Biochemist: What surface of the target does this binder cover?

Structural biologist: A patch of loops, with some strand and helix, on a bacterial MOSC domain-containing protein. The 81-residue minibinder meets it mainly through its second helix. The structures and all effects on binding are computed predictions, not measurements.

Biochemist: The target sequence is MRPSIAELISQFPHEGQVDWIGVRPERKATLLEPTSVQARFIGLEGDHRSTAGKRAVTLIQTEHLDLIRRFVRSDDITFADLRRNIAVSGVNLLALRRQMIVIGGAVLRISGPCAPCSRMETIMGQGGYNAMRGHGGVTAEVVTEGLISIGDSVRHQLDD

The starting binder is MEELVERGVETMVERAREAETYEEIEDVFFIEMNQFENELEDNDASDKEIERLVKELIRLVKEELKDDPLRRETFKDVFDI

Backbone model:
């Protein structure tokens, strides 16, 4: 018996994992890479962006760093260059659009794609913006505050 | 700064009207808002100025879309307004 489309979009093969965390205390400050961070409704504690809502936190798939590196043919690109808050491996974040994830002690709702900024041309060279476009991760709202640490599991939460 | 807001509104509305599906319209709003904020940062706007100008952009886009209920409701849904 074939599963319905609704059943198919609810299935994820494995839990994901938090691989990297970055916060920037001020817009032009040096990025900090803590091993844990408190997620607040207004965003990650210690990050200069402090606005509740659908863009409070940014996430990127760890696997997409490798993809971006391949597109620009440079192994020197790091998560810090991509200007996202949290790198997560093992789950397809875009497939979780408008759905909730449990990530460490927090619950986030994935909002939509996060566009790269024009600085990607400076950091990665000509075509860097497009190398990241579509692979620049997602924005999310904080639904339940909590501590997020490197190594924490990331899993889909089905309920409403 | 008024010029940046006017251009941001014009671009966002134009791109949203060119989009054909709900998901495309939604993506336009997310992408163009991010681009607007990036442009303000590039022009050295403070966090407080960015917050104020984003609120102004939202107000003007809602007004511009008053005759386009699909895009207006999608815009409100994307930004929780």
């Amino acid at each position: 018996m074939r599963p319905s489309i609704a059943e198919l979009i609810s299935q994820f093969p494995h839990e994901g994992q938090v691989d990297w965390i970055g916060v920037r205390p001020e817009r032009k400050a040096t990025l900090l890479e803590p091993t844990s961070v408190q997620a607040r409704f207004i965003g990650l504690e210690g990050d200069h962006r402090s606005t509740a809502g659908k863009r409070a936190v940014t996430l990127i798939q760890t696997e997409h760093l490798d993809l971006i590196r391949r597109f620009v043919r440079s192994d020197d690109i790091t998560f810090a260059d991509l200007r996202r808050n949290i790198a997560v491996s093992g789950v397809n974040l875009l497939a979780l659009r408008r759905q909730m994830i449990v990530i460490g002690g927090a619950v986030l709702r994935i909002s939509g794609p996060c566009a790269p900024c024009s600085r990607m041309e400076t950091i990665m060279g000509q075509g860097g913006y497009n190398a990241m476009r579509g692979h620049g991760g997602v924005t999310a709202e904080v639904v339940t505050e909590g501590l997020i640490s490197i190594g924490d599991s990331v899993r889909h939460q089905l309920d409403d | 700064m008024e010029e940046l807001v006017e251009r941001g509104v014009e671009t966002m509305v134009e791109r949203a009207r060119e989009a054909e599906t709900y998901e495309e319209i939604e993506d336009v709003f997310f992408i163009e808002m991010n681009q607007f904020e990036n442009e303000l940062e590039d022009n050295d706007a403070s966090d407080k100025e960015i917050e104020r100008l984003v609120k102004e952009l939202i107000r003007l886009v809602k007004e511009e879309l008053k005759d386009d209920p699909l895009r207006r409701e999608t815009f409100k849904d994307v930004f929780d307004i």

The first substitution is p.Glu37Ser. In the binder's second helix, Glu37 forms salt bridges with the target's Arg49 and Arg55. Is the design predicted to bind better, worse or the same?

Structural biologist: Worse, and it cannot be placed reliably on the target. Serine is short and neutral, so losing the charge pairing is the likely cause. The starting binder remains the current lead.

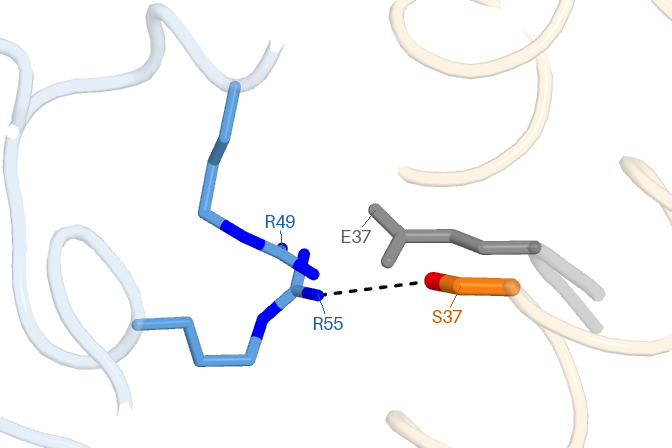
Close-up of p.Glu37Ser near Arg49 and Arg55, with the old side chain in gray, the new one in orange and target residues in blue. In every panel, a dashed line is a polar contact in that particular model; the description keeps to bonds found in a majority of the models.

Biochemist: Next, p.Asn38Asp with p.Asp77Trp. Asn38 rests against the target's Cys117, and Asp77, in the fourth helix, makes a backbone hydrogen bond to its Lys54. Is the design expected to bind more or less avidly than the current lead?

Structural biologist: More avidly, by prediction, so both are carried forward. Those contacts persist, and Trp77 also lies against the target's Lys54 and Arg98, though binder Gln35 loses its hydrogen bond to target Tyr129. The ring may cover the hydrocarbon stems of those basic side chains, and Asp38 may suit the positive surroundings, but their shares cannot be separated.

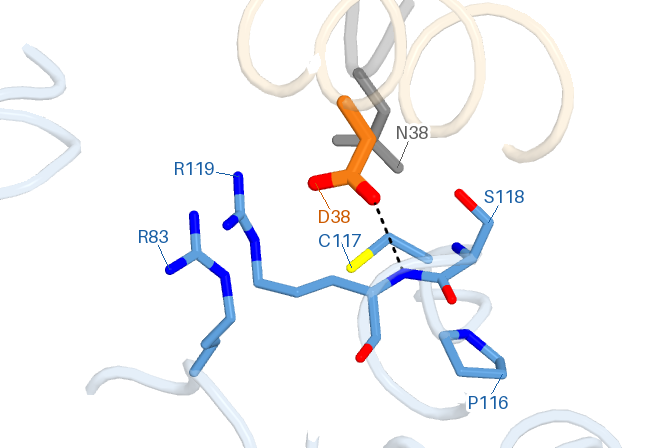
The p.Asn38Asp site with target Arg83, Pro116, Cys117, Ser118 and Arg119.

Biochemist: Asp27, in the second helix, pairs with the target's Arg97 and touches its Pro113. After p.Asp27Leu, does predicted binding go down?

Structural biologist: Yes, it goes down. Leucine still meets Pro113 but cannot form the salt bridge, which apparently matters more than added hydrophobicity. Asp27 stays.

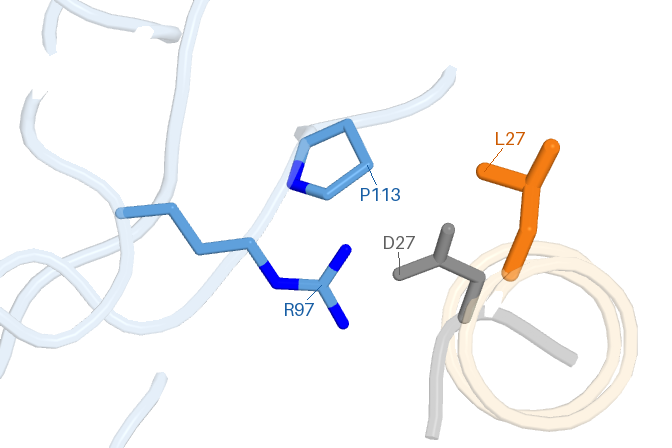
The p.Asp27Leu substitution beside target Arg97 and Pro113.

Biochemist: Phe30, one turn along, lies against the target's Lys54, Arg55, Ser111 and Gly112. Would p.Phe30His be a step backward?

Structural biologist: Yes, predicted binding worsens, with no dependable placement, so Phe30 stays. Histidine is smaller and more polar, and probably covers this strand and the neighbouring side-chain stems less well.

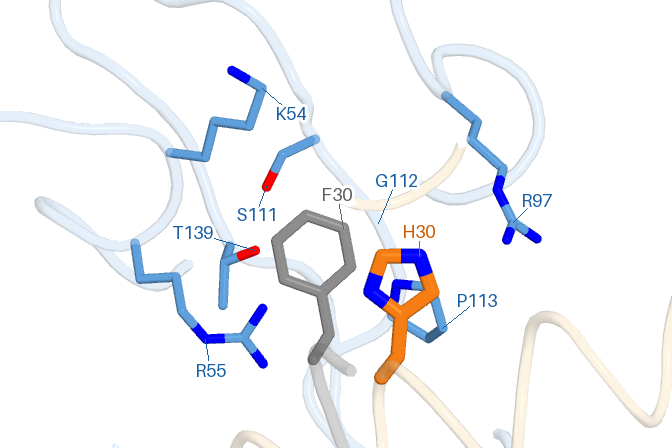
Position 30 in p.Phe30His, with target Lys54, Arg55, Arg97, Ser111, Gly112, Pro113 and Thr139.

Biochemist: Now p.Glu26Trp, p.Phe30Asp and p.Asp47Asn together. Glu26 forms salt bridges with the target's Arg97 and Arg98, Phe30 sits as before, and Asp47, in the third helix, pairs with its Arg27. How does engagement change?

Structural biologist: It is predicted to weaken greatly, and the design is dropped. No trustworthy complex emerges. Losing the ring fits the histidine result, but the acids at 26 and 47 go too, so no single substitution takes the blame.

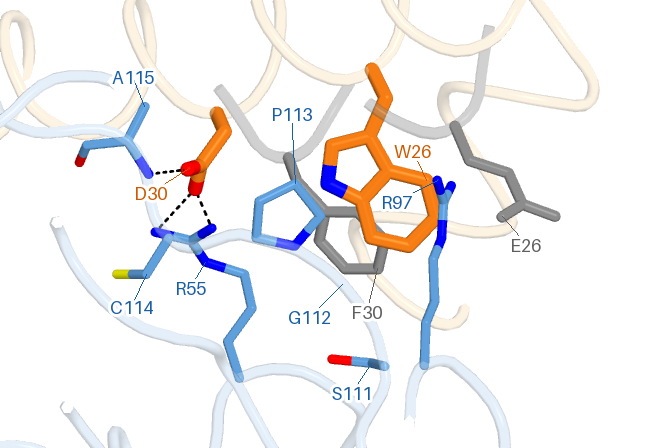
The p.Phe30Asp and p.Glu26Trp substitutions near target Arg55, Arg97 and Ser111 through Ala115.

Biochemist: Asp80, in the binder's tail, forms a salt bridge with the target's Lys54 and hydrogen-bonds to its backbone. Is p.Asp80Asn a good or bad idea?

Structural biologist: Neither, really. Predicted binding holds about steady, and the current lead stands. Asparagine still hydrogen-bonds to Lys54, which suggests the charge is dispensable here.

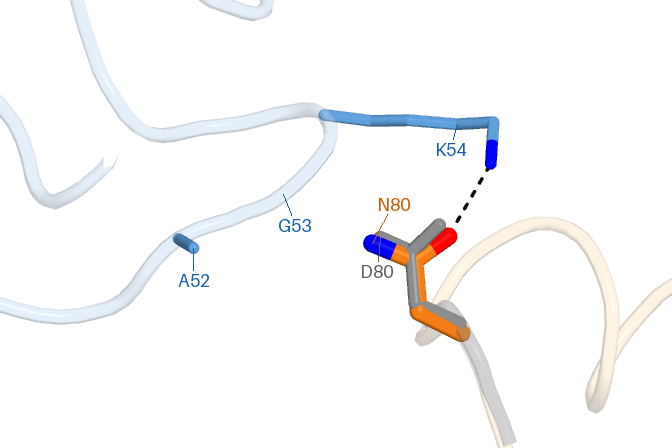
The p.Asp80Asn substitution with target Ala52, Gly53 and Lys54.

Biochemist: Glu23, early in the second helix, lies against the target's Arg97 and pairs with its charge. Is p.Glu23Arg better, worse or the same?

Structural biologist: About the same in the prediction, and it is not kept. Arg23 still touches Arg97, now with like charges close together. Perhaps this is tolerated because binder Glu26 and Asp27 also serve that arginine.

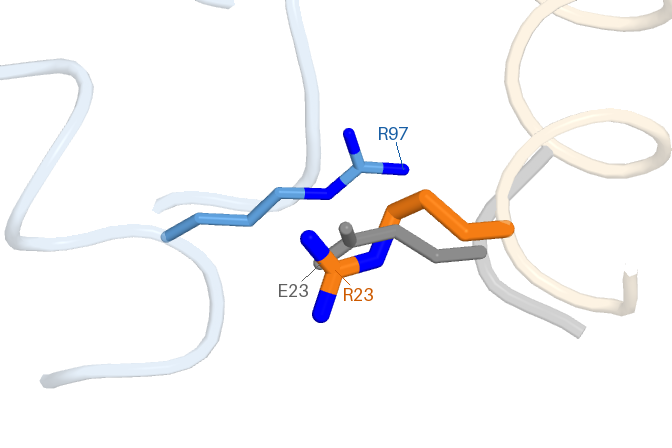
The p.Glu23Arg substitution beside target Arg97.

Biochemist: Asn34, midway along that helix, only grazes the target's Arg55, Cys114 and Ala115. Should p.Asn34Glu bind more or less avidly?

Structural biologist: More avidly, as modelled, and it becomes the current lead. Glu34 forms salt bridges with the target's Arg49 and Arg55, while binder Glu37 gives up Arg49. The longer, charged side chain probably makes use of a position that contributed little.

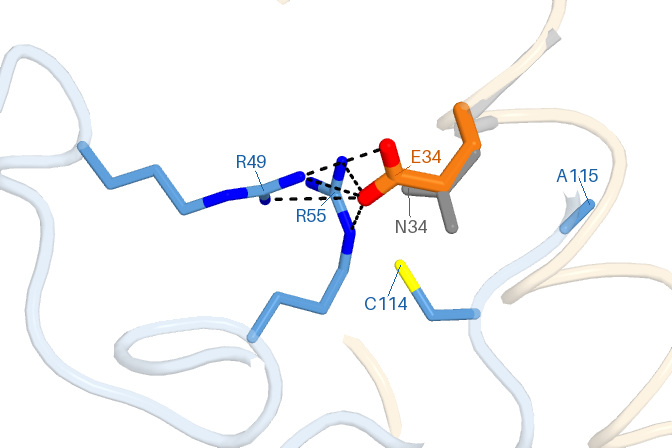
The p.Asn34Glu substitution among target Arg49, Arg55, Cys114 and Ala115.

Biochemist: Then p.Glu34Met, p.Gln35Val and p.Glu41Asp. Glu34 has those new bridges. In the current lead, Gln35 hydrogen-bonds to the target's Tyr129 and Pro116 backbone, while Glu41 touches its Arg27 and pairs with Arg83 and Arg119. Does predicted binding fall?

Structural biologist: Yes, it falls, and none is kept. Met34 rests on Cys114 without salt bridges, Val35 merely brushes Ala115 and Tyr129, and the shorter Asp41 keeps Arg27 and Arg119 but misses Arg83. Any of these polar losses could contribute.

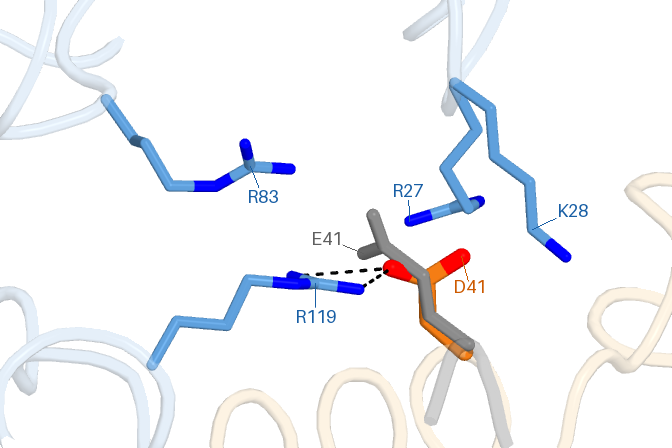
The p.Glu41Asp site with target Arg27, Lys28, Arg83 and Arg119.

Biochemist: Consider p.Phe30Asn, p.Glu41Gln and p.Asp80Ser. Phe30 now covers the target's Pro113 as well, Glu41 pairs with Arg83 and Arg119, and Asp80 holds Lys54 while sitting near the target's Glu141. Is this a step backward?

Structural biologist: Yes, a large predicted one, and the binder's position becomes uncertain. The current lead stands. Another polar replacement for Phe30 is a suspect, as is neutralising Glu41, but neither is isolated.

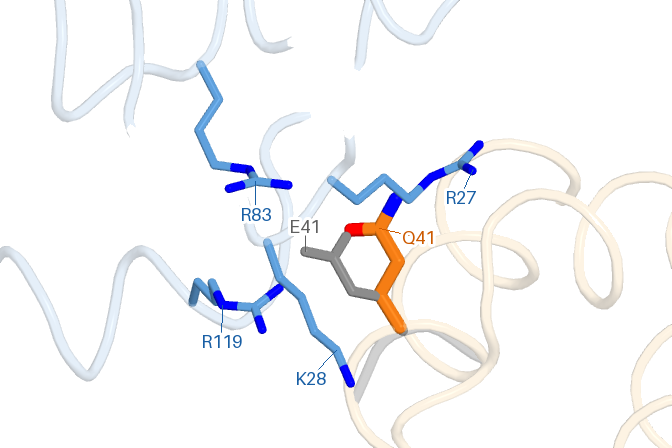
The p.Glu41Gln site, with the variant laid onto the earlier design's pose, near target Arg27, Lys28, Arg83 and Arg119.

Biochemist: Ile31, in the second helix, sits against the target's Ala115. How would p.Ile31Glu change engagement?

Structural biologist: It weakens predicted engagement, so Ile31 stays. Glu31 still touches Ala115 and gains a salt bridge with the target's Arg133. However, binder Arg15 ends up near that same arginine, and binder Phe30 and Asp42 lose contact with target Gly112 and Ser118, respectively. A charge on this nonpolar spot seems to cost more than the bridge repays.

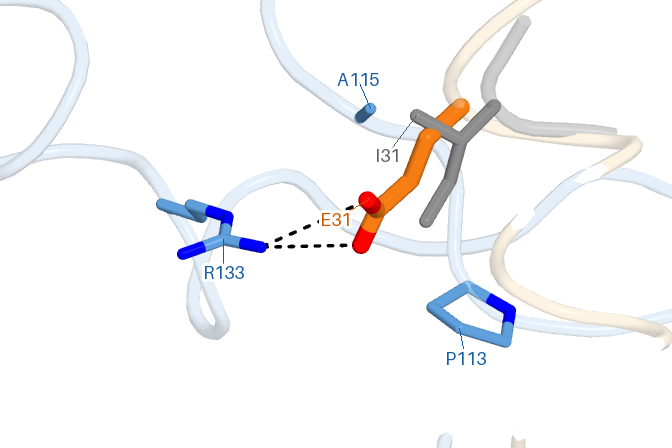
The p.Ile31Glu substitution with target Pro113, Ala115 and Arg133.

Biochemist: Next come p.Met33Ala, p.Gln35His and p.Ile50Val. Met33 touches the target's Arg55, Gln35 hydrogen-bonds to its Pro116 backbone and Tyr129, and Ile50, in the third helix, touches its Arg27. Good idea or bad?

Structural biologist: Good idea: predicted affinity rises, and all three join the current lead. Ala33 and Val50 keep their partners, His35 retains only the Tyr129 bond, and binder Glu34 now also meets target Cys114. Smaller side chains might let the binder settle better, but the contacts do not clearly explain the gain.

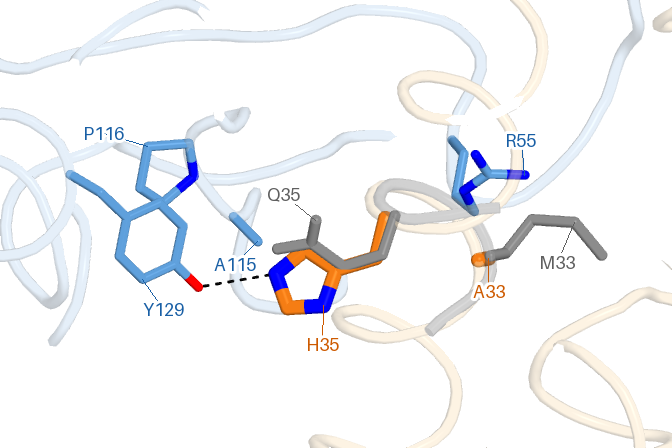
The p.Gln35His and p.Met33Ala substitutions with target Arg55, Ala115, Pro116 and Tyr129.

Biochemist: What about p.Glu23Ile, p.His35Glu and p.Trp77Asp? Glu23 pairs with the target's Arg97, His35 bonds to Tyr129, and Trp77 lies against Lys54 and Arg98. Better, worse or the same?

Structural biologist: Far worse, by prediction, so it is discarded. Ile23 hardly reaches Arg97, Glu35 keeps the Tyr129 bond, and Asp77 trades the ring's packing for a salt bridge with Lys54. Losing tryptophan is a plausible cause, since it arrived with an earlier gain, but it never changes alone.

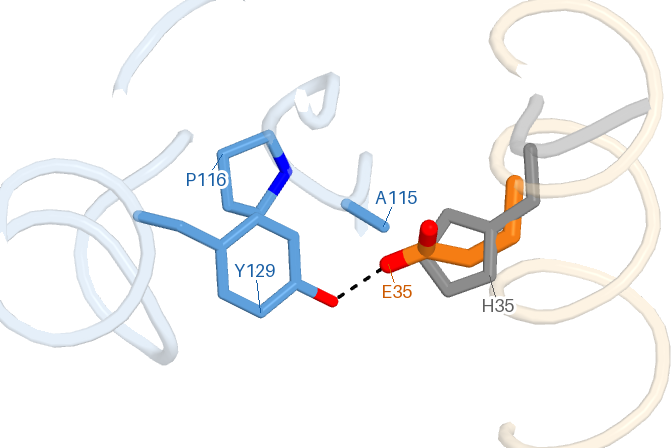
The p.His35Glu site with target Ala115, Pro116 and Tyr129.

Biochemist: Now p.Glu23Thr, p.Asp47Asn and p.Phe75Val. Glu23 and Asp47 pair with the target's Arg97 and Arg27, respectively, while Phe75, in the fourth helix, has no lasting target contact. More or less avid binding?

Structural biologist: More avid, the prediction says, and this becomes the current lead. Thr23 only skims Arg97, Asn47 hydrogen-bonds to Arg27, and Val75 stays off the target. In the tail, Asp80 loses its bonds to Lys54 but also leaves the like-charged Glu141, and Ile81 meets the target's Ala52. That rearrangement may help, though the cause is unclear. The acids at 23 and 47 look dispensable.

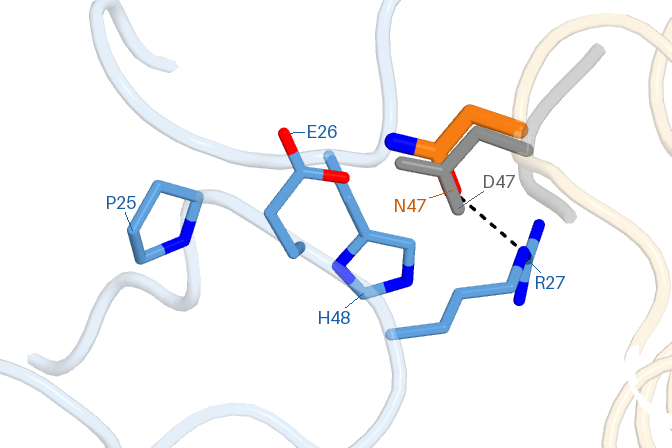
The p.Asp47Asn site with target Pro25, Glu26, Arg27 and His48.

Biochemist: Take p.Lys62Leu with p.Asp80Asn. Lys62, in the third helix, makes no consistent target contact, and Asp80 now just grazes the target's Lys54. Does predicted binding go down?

Structural biologist: No, it stays roughly level, and neither is kept. Leu62 remains off the interface and Asn80 bonds to the Lys54 backbone. Meanwhile, binder Asp38 and Glu41 lose contacts with target Arg119, and Ile81 leaves Ala52. Gains and losses may cancel.

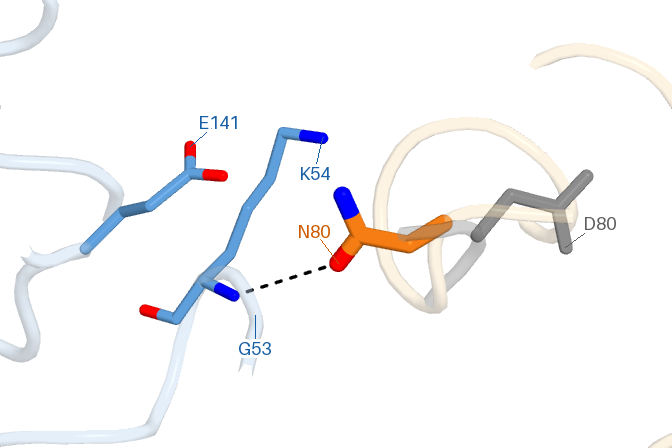
The p.Asp80Asn site with target Gly53, Lys54 and Glu141.

Biochemist: Val78, in the fourth helix, makes only glancing contact with the target's Lys54. Would p.Val78Met be a step backward?

Structural biologist: Yes, predicted binding worsens sharply, with no reliable placement, and Val78 stays. Its slight contact does not explain that. The longer methionine might crowd Lys54 or disturb the binder's own packing.

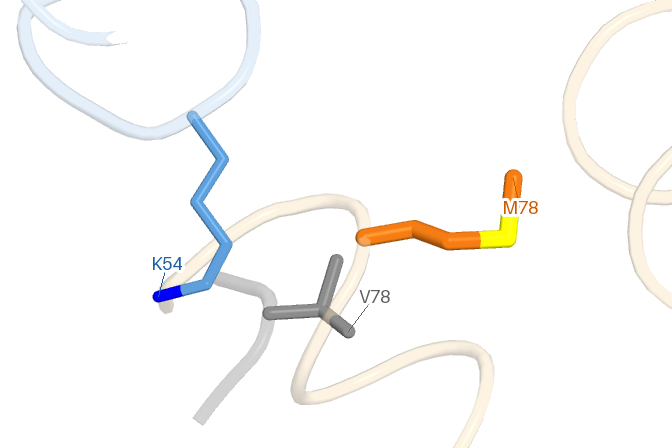
The p.Val78Met substitution beside target Lys54.

Biochemist: Which design is best overall?

Structural biologist: The current lead, which carries p.Glu23Thr, p.Met33Ala, p.Asn34Glu, p.Gln35His, p.Asn38Asp, p.Asp47Asn, p.Ile50Val, p.Phe75Val and p.Asp77Trp. It is predicted to bind far better than the start, with a confidently modelled interface.

Its sequence is MEELVERGVETMVERAREAETYTEIEDVFFIEAEHFEDELEDNDASNKEVERLVKELIRLVKEELKDDPLRRETVKWVFDI

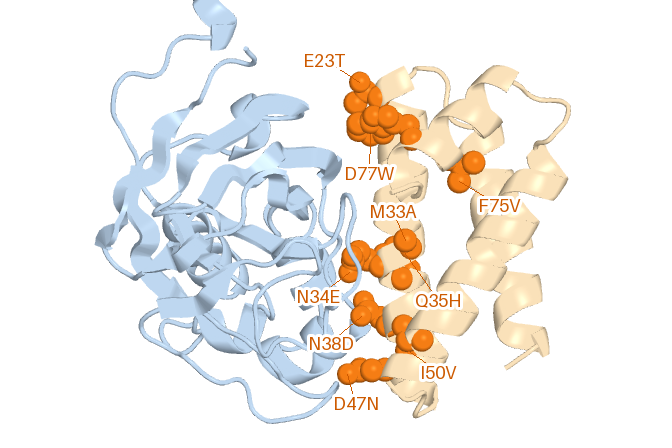
The final complex, with the target in pale blue, the binder in pale orange and side chains that differ from the start as orange spheres.

Biochemist: So what does this target want from a binder?

Structural biologist: The predictions favor an acidic helix with a nonpolar patch. Binder Glu26 and Asp27 meet the target's Arg97, with Glu26 also reaching Arg98. Glu34 and Glu37 share its Arg55 and reach Arg49 and Arg27, respectively. Asp38, Glu41 and Asp42 gather around its Arg119. Single substitutions support the acids at 27, 34 and 37 most directly.

Among those charges, the predictions favor phenylalanine at 30 and isoleucine at 31, over the target's stretch from Ser111 to Ala115. Tryptophan at 77 against its Lys54 and Arg98, and histidine at 35 bonding to its Tyr129, also appear suitable, though neither is tested alone. Binder positions 23, 47 and 80 can do without an acid.

The predictions argue against removing the central acids, putting polar residues at 30, or lengthening Val78 to methionine. They also disfavor glutamate at 31, even though it gains a salt bridge.